# Shaping a nanobody against a DUF3892 protein

The target is a DUF3892 domain-containing protein from the TACK group of archaea, and the sequence used may be just one domain of it. The binding site takes in the amino terminus, a loop rich in charged residues, a second loop bearing asparagines, and parts of the neighbouring strands.

Target sequence: MGKWADYLISAVKYDTKNRIIQVRQHQDFGEKIDEGEIIDRDTLTSNLKHGKTYMTVFSSNNNWKPGDYVRIVKMSGSYSIRTDSNKVEHDNLKFVLELE

Starting nanobody: QVQLQESGGGLVQAGDSLRLSCAASGRTFSSYAMGWFRQAPGKEREFVAGINWSGDLTHYADFVKGRFTISRDNVKNTVYLQMNSLKPEDTAVYYCAADSLLSKNWDSQDPEYWGQGTQVTVSS

Here is the predicted structure of the unmutated complex.
């Protein structure tokens, strides 16, 4: 089983305006992942802008399954973080467990 | 690195319950995903149960069928396997195992650290 991305996102927390507050990211070593850590939106954004790849993951039958790549969607004066390419102000990581 | 010591094995009769414990020593126990494996005579070692670092995600081999429960106590640095409704087929050496990483597929875990094993024998 090969590496899916530089980091995998297993969970996300949104604020009331549907902006990411935090994600749980795991380093992807190919067949294995690490325990992970909580990072904030600014760190996620910086990593994406510096070329790090992110993929969402979900649990199915207690195994990790690959979701979709995470991207920055740019708009005039703003951006969102999404797994789709829709140009909307809200963040949205499909198929990821919400924290809390 | 971590050192693992199993305990709680023994001879029991079919239908009995047994609780295995695995004490960890060394660096931070909470940094490890933990698992139980078993090896019967003449067979390959097989996965029994696994638990992630915090204890909120568990996985069991199909043959467990709800009879075994894995748990962990990160204060006592111990992982447990509660085995109920034991069958003669459960006779094996049971190994505690630890890995700072977790396989994306639980059934193909290849842990970094292993205990020495504890014998469980279930007589009919």

Every structure and binding change described here comes from a computer model, and none has been observed in an experiment. Residues are numbered sequentially along each chain, not by an antibody numbering scheme. Each variant is made from, and compared with, the template, meaning the best design so far. Mutations are always in the nanobody and carry forward only when a variant becomes the template.

## L102E and W106F

What happens when L102E and W106F are made together in CDR3?

The variant is a better predicted binder and becomes the template. Like the leucine, E102 forms a backbone hydrogen bond with target I33, but it also lies against target W64 and hydrogen-bonds to it. W106 was hydrogen-bonded to target N62 and N63; F106 retains such links through its backbone and adds close contact with both residues and W64. The smaller ring may fit this surface more snugly, though neither mutation can be credited alone.

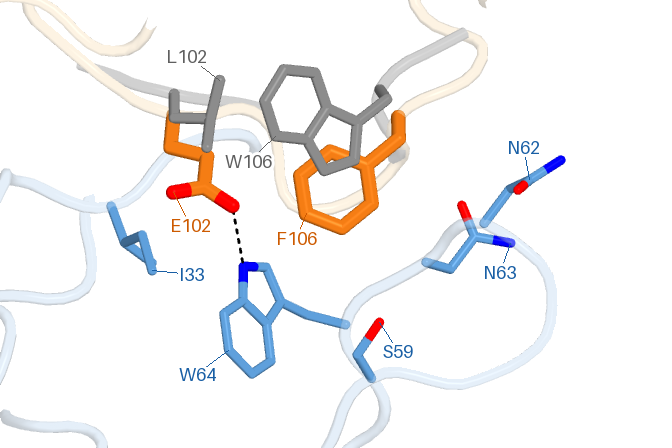
W106F and L102E near target I33, S59, N62, N63 and W64, with old side chains in gray, new ones in orange and target residues in blue. Only one of the repeated predictions is pictured each time, with dashes for its possible hydrogen bonds; a bond that most other predictions lack is treated as absent in the text.

## E102I

How does the template respond to E102I alone?

It becomes a poorer predicted binder. The backbone bond to target I33 survives, but isoleucine neither hydrogen-bonds to target W64 nor rests against it. In CDR2, D56 also loses its salt bridge to target R24. In this setting, isoleucine seems to offer nothing in exchange for the glutamate's contacts.

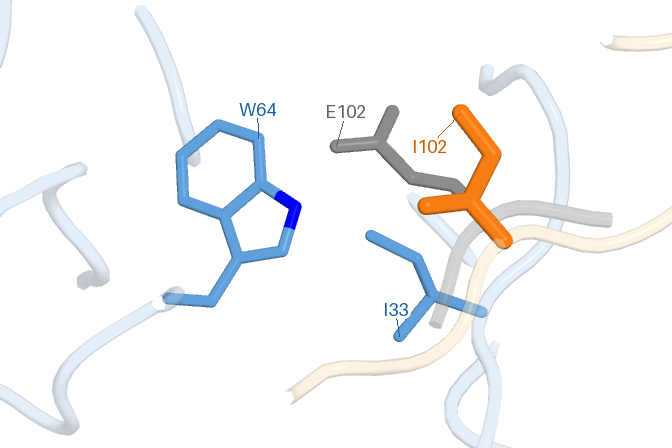
E102I beside target I33 and W64.

## N52Y and D107Y

What do N52Y in CDR2 and D107Y in CDR3 do as a pair?

They give a poorer predicted binder, for which the model finds no reliable binding arrangement. N52 has no consistent contact in the template, while D107 hydrogen-bonds to target N62. Losing that bond or accommodating the bulky rings could be responsible, but the new contacts are unknown.

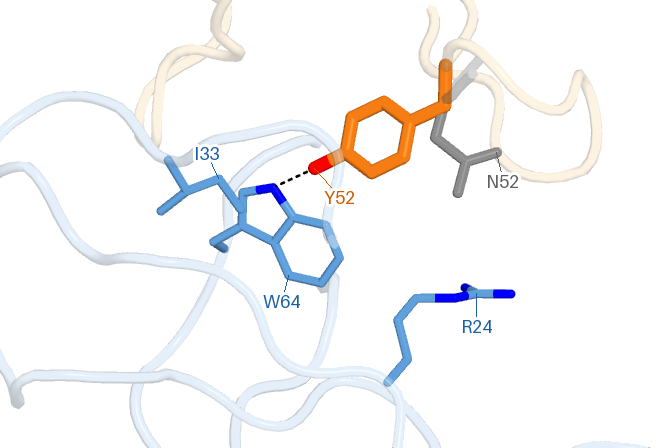
N52Y with target R24, I33 and W64.

## L57I, E102L and D107E

Where does combining L57I in CDR2 with E102L and D107E in CDR3 lead?

The result is a poorer predicted binder. I57 sits against target W64 much as L57 does. Leucine at 102 keeps the backbone bond to target I33 but gives up W64, and the longer E107 only grazes target N62, where D107 makes a hydrogen bond. Either loss could contribute.

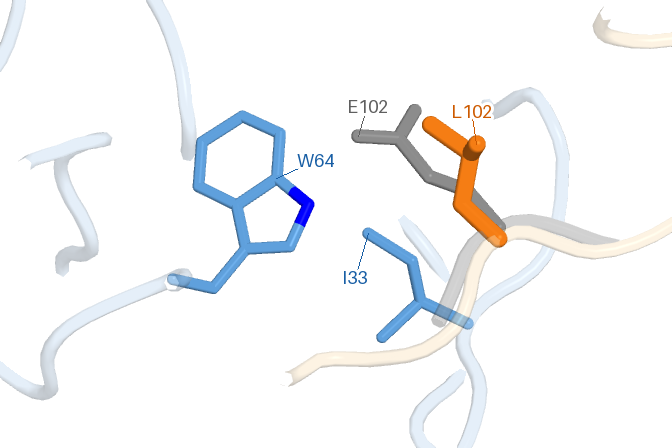
E102L beside target I33 and W64.

## H59Y

What is the effect of H59Y in CDR2?

This variant is a poorer predicted binder. The histidine hydrogen-bonds to target S59 and leans on target W64, whereas the tyrosine lies against target N62. Nanobody F47 loses contact with N62, and F106 with target N63. Here the larger ring appears to disturb more than it adds.

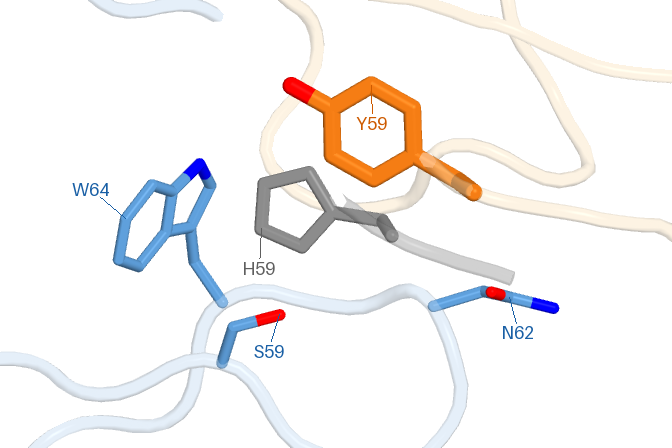
H59Y among target S59, N62 and W64.

## P111Y

How does P111Y in CDR3 fare?

It yields a better predicted binder, which takes over as the template. Neither residue touches the target consistently. However, neighbouring D110 gains a backbone hydrogen bond and close contact with target K32, and F106 reaches target S59, although nanobody H59 loses its bond to that serine. Proline restricts the backbone, so replacing it may let the loop settle differently.

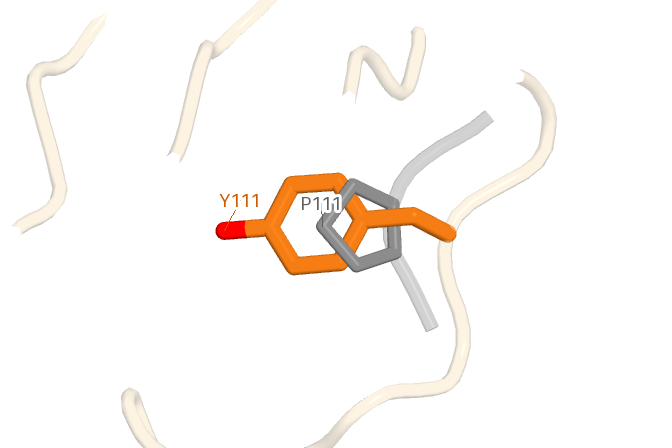
P111Y, with no target residue near enough to be drawn.

## E102I with Y111 present

What does E102I do in the template carrying Y111?

It makes a much poorer predicted binder. In this template, E102's only steady contact is the backbone bond to target I33. Isoleucine keeps that bond and also nestles against I33, while F106 slips off target S59 and D110 lies less closely against target K32. These modest shifts do not readily explain so large a drop.

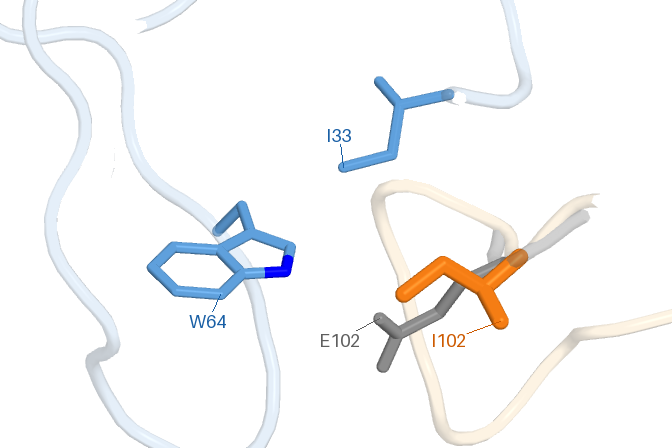
E102I next to target I33 and W64.

## E102D and N105G

What comes of pairing E102D with N105G in CDR3?

A far poorer predicted binder results, and its position on the target is uncertain. In the template, E102 bonds to the backbone of target I33, and N105 just brushes target N62 and N63. Aspartate shortens the side chain and glycine adds flexibility, so either might unsettle the loop.

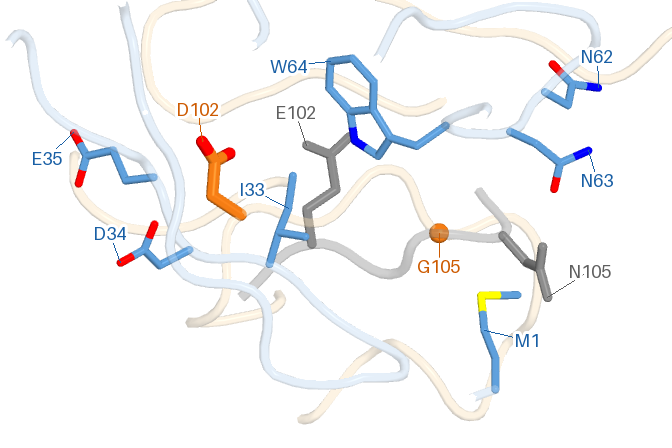
E102D and N105G, laid onto the earlier design's pose, with target M1, I33, D34, E35, N62, N63 and W64.

## A33V, H59Y and E102I

What happens when A33V in CDR1 joins H59Y and E102I?

The combination is a much better predicted binder and becomes the template. Nanobody V33 touches target E35, with which the alanine has no steady contact. Y59 rests on target W64, where H59 merely skims target S59. I102 keeps the backbone bond to target I33 and now fits against I33, E35 and W64.

Nanobody N52, D56 and D62 also gain hydrogen bonds to target E35, R24 and N62, respectively. In return, F106 loses some contacts and D110 gives up a salt bridge to target K32.

H59Y and E102I are each unfavorable alone in earlier templates, so context evidently matters. The three side chains may form a shared nonpolar surface against W64, I33 and the carbon chain of E35. A33V is never tested alone, so the gain belongs to the set.

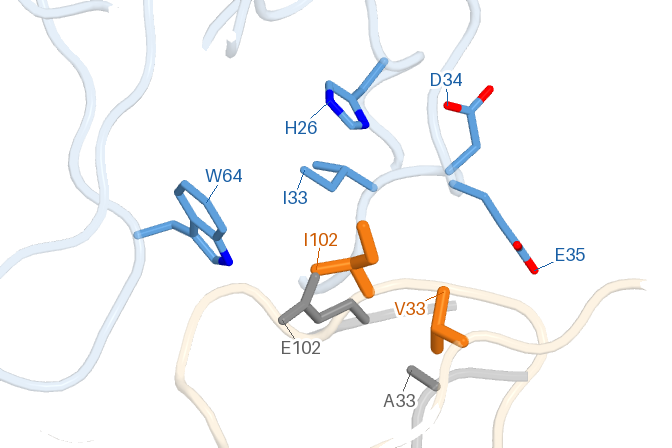
E102I and A33V near target H26, I33, D34, E35 and W64.

## L57F and I102G

How do L57F in CDR2 and I102G in CDR3 change the picture?

Together they make a much poorer predicted binder. F57 touches target S59 instead of the leucine's partners, target R24 and W64. Glycine preserves the backbone bond to target I33 but has no side chain to fill the space by I33, E35 and W64. Nanobody V33, N52 and W53 also lose contacts with E35, suggesting that this whole patch loosens.

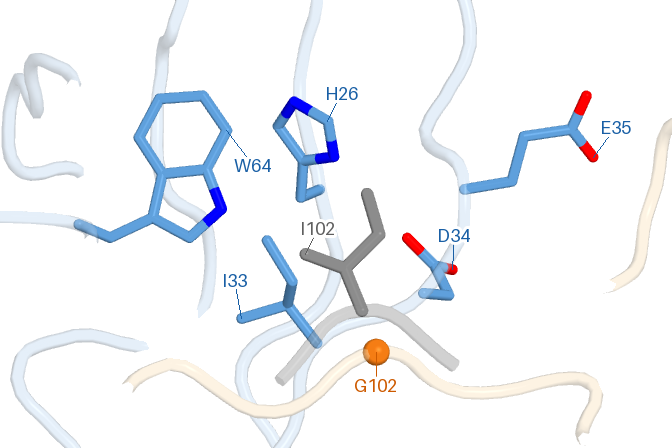
I102G with target H26, I33, D34, E35 and W64.

## Y59T and D110W

What follows from Y59T in CDR2 together with D110W in CDR3?

The variant is a far poorer predicted binder. The short threonine hardly reaches target S59 or W64, whereas tyrosine lies against W64. W110 keeps the aspartate's contacts with target K32 and adds one with target E31, but removes a negative charge beside that lysine. Nanobody V33 also leaves target E35. Reduced cover over W64 is a plausible cause, though the mutations are not separated.

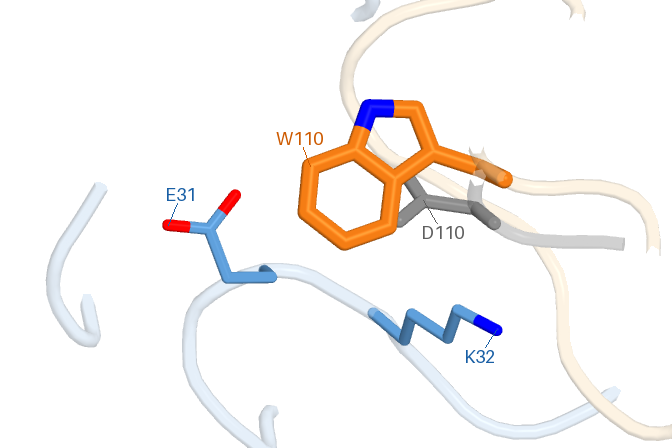
D110W beside target E31 and K32.

## D56E, I102V and F106T

How does the template take D56E in CDR2 with I102V and F106T in CDR3?

It turns into a much poorer predicted binder, with no trustworthy model of the complex. In the template, D56 forms a salt bridge with target R24, and both I102 and F106 touch target W64. Lengthening the acid may upset the bridge, while the smaller valine and threonine may leave gaps.

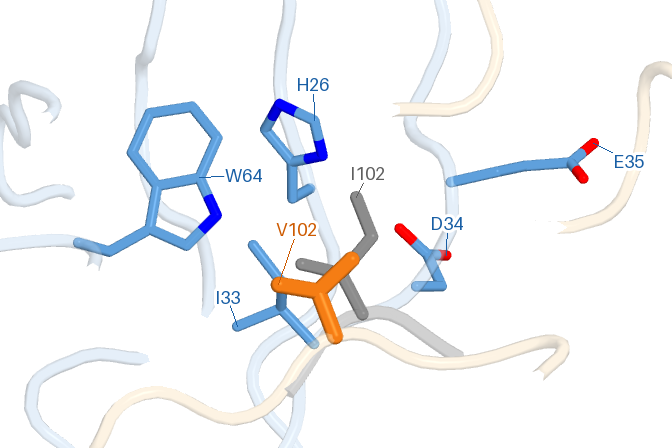
I102V near target H26, I33, D34, E35 and W64.

## S31H

What does S31H in CDR1 do?

It is about equally good as a predicted binder, and the template keeps its serine. Neither side chain makes a lasting contact with the target, which probably explains why the larger one is tolerated without benefit.

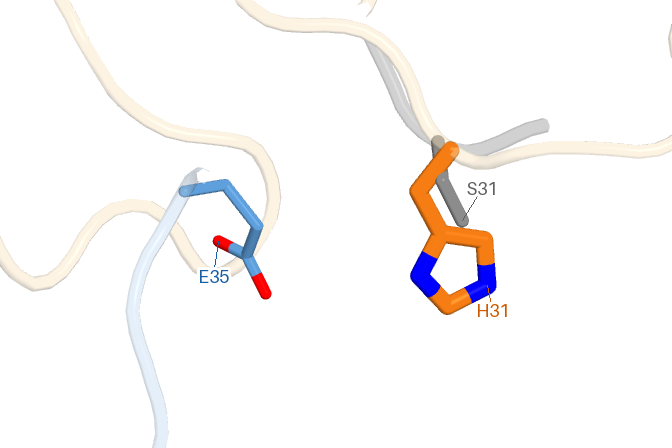
S31H with target E35.

## K104S

What is the consequence of K104S in CDR3?

The mutant is a far poorer predicted binder, and the model cannot place it with confidence. K104 lies against target M1, W4, G30, E31 and I33, forms a salt bridge with target D28, and hydrogen-bonds to the backbones of target G2 and G30. Its own backbone pairs with target E31 and W64. Serine has neither the reach nor the charge of lysine, so this single change probably removes an anchor.

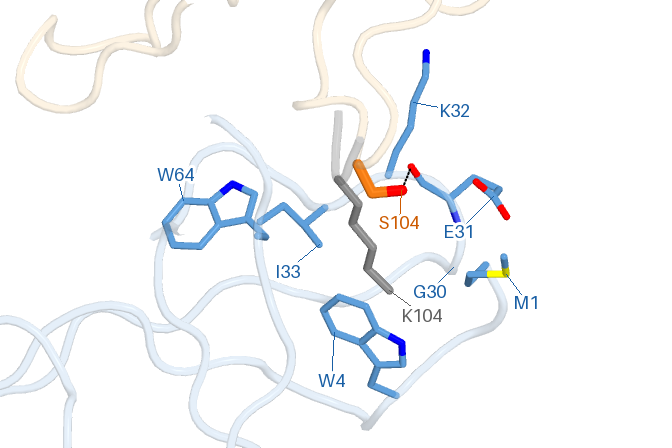
K104S among target M1, W4, G30, E31, K32, I33 and W64.

## F106R

How does F106R in CDR3 turn out?

A much poorer predicted binder emerges. Arginine stays against target N62 and W64 and adds hydrogen bonds to target S59 and the N62 backbone, but loses the phenylalanine's contact with target N63. Nanobody D110 even regains its salt bridge to target K32. The extra polar links apparently cannot compensate for putting a flexible, charged chain where a nonpolar ring sits.

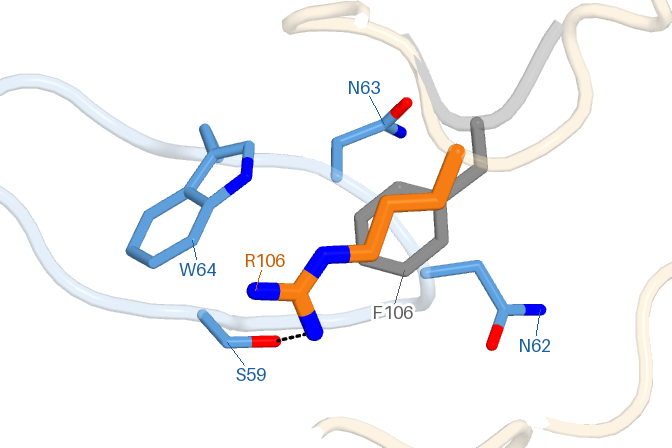
F106R by target S59, N62, N63 and W64.

## S100Y and I102Y

What happens with both S100Y and I102Y in CDR3?

They produce a far poorer predicted binder whose placement is unresolved. S100 has no regular contact with the target, while I102 sits among target I33, E35 and W64. A tyrosine may be too large for that space, though the ring at 100 could also distort the loop.

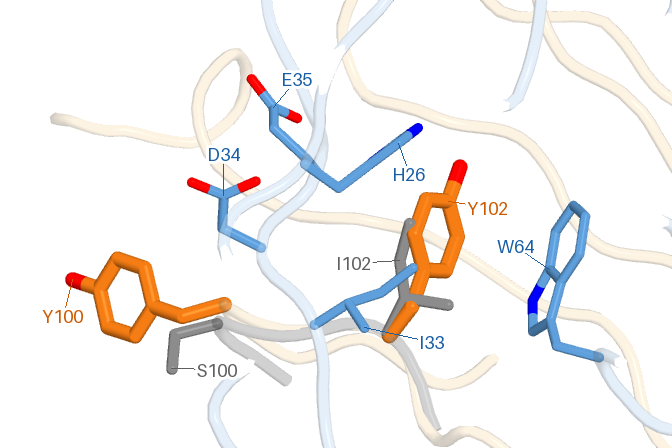
I102Y and S100Y near target H26, I33, D34, E35 and W64.

## S31M, L101Y and I102T

What is the effect of S31M in CDR1 with L101Y and I102T in CDR3?

This is a much poorer predicted binder, with no dependable bound structure. Nanobody S31 has no steady contact, but L101 lies against target F29, K32, I33 and D34, and I102 against target I33, E35 and W64. Tyrosine may crowd the former patch and threonine underfill the latter, but no single mutation can be blamed.

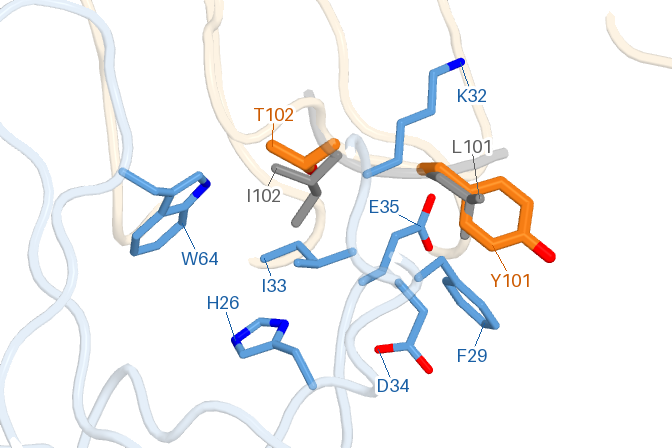
L101Y and I102T with target H26, F29, K32, I33, D34, E35 and W64.

## The resulting design

The best design overall is the template formed by A33V, H59Y and E102I. Relative to the start it carries A33V, H59Y, L102I, W106F and P111Y. It is a far better predicted binder than the starting nanobody, and its interface is modelled with confidence.

Final sequence: QVQLQESGGGLVQAGDSLRLSCAASGRTFSSYVMGWFRQAPGKEREFVAGINWSGDLTYYADFVKGRFTISRDNVKNTVYLQMNSLKPEDTAVYYCAADSLISKNFDSQDYEYWGQGTQVTVSS

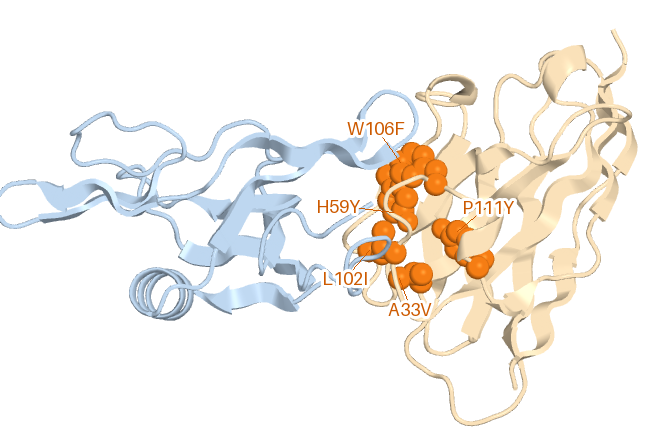
The whole final complex, with the target in pale blue, the nanobody in pale orange and side chains that differ from the start as orange spheres.

## What this target wants from a binder

The predictions favor a CDR3 that pairs with the target's backbone at E31, I33 and W64 and supplies a long, positive side chain, K104, to reach target D28. They favor leucine at 101 against target F29 and the adjoining loop, and phenylalanine at 106 against target N62, N63 and W64. Tyrosine is preferred to proline at 111, probably for indirect reasons.

Around target I33, E35 and W64, the favored set is nanobody V33, Y59 and I102, with L57 alongside. These work as a group in the model, and neither Y59 nor I102 helps when introduced alone. Nanobody N52 and W53 hydrogen-bond to target E35, while the acidic D56 and D99 pair with target R24 and K32.

The clearest changes to avoid are serine at 104 and arginine at 106. Once the nonpolar group is in place, the predictions also discourage smaller or bulkier residues at 102, although those appear only alongside other mutations. Added contacts alone are a poor guide, so each side chain is best judged together with its neighbours.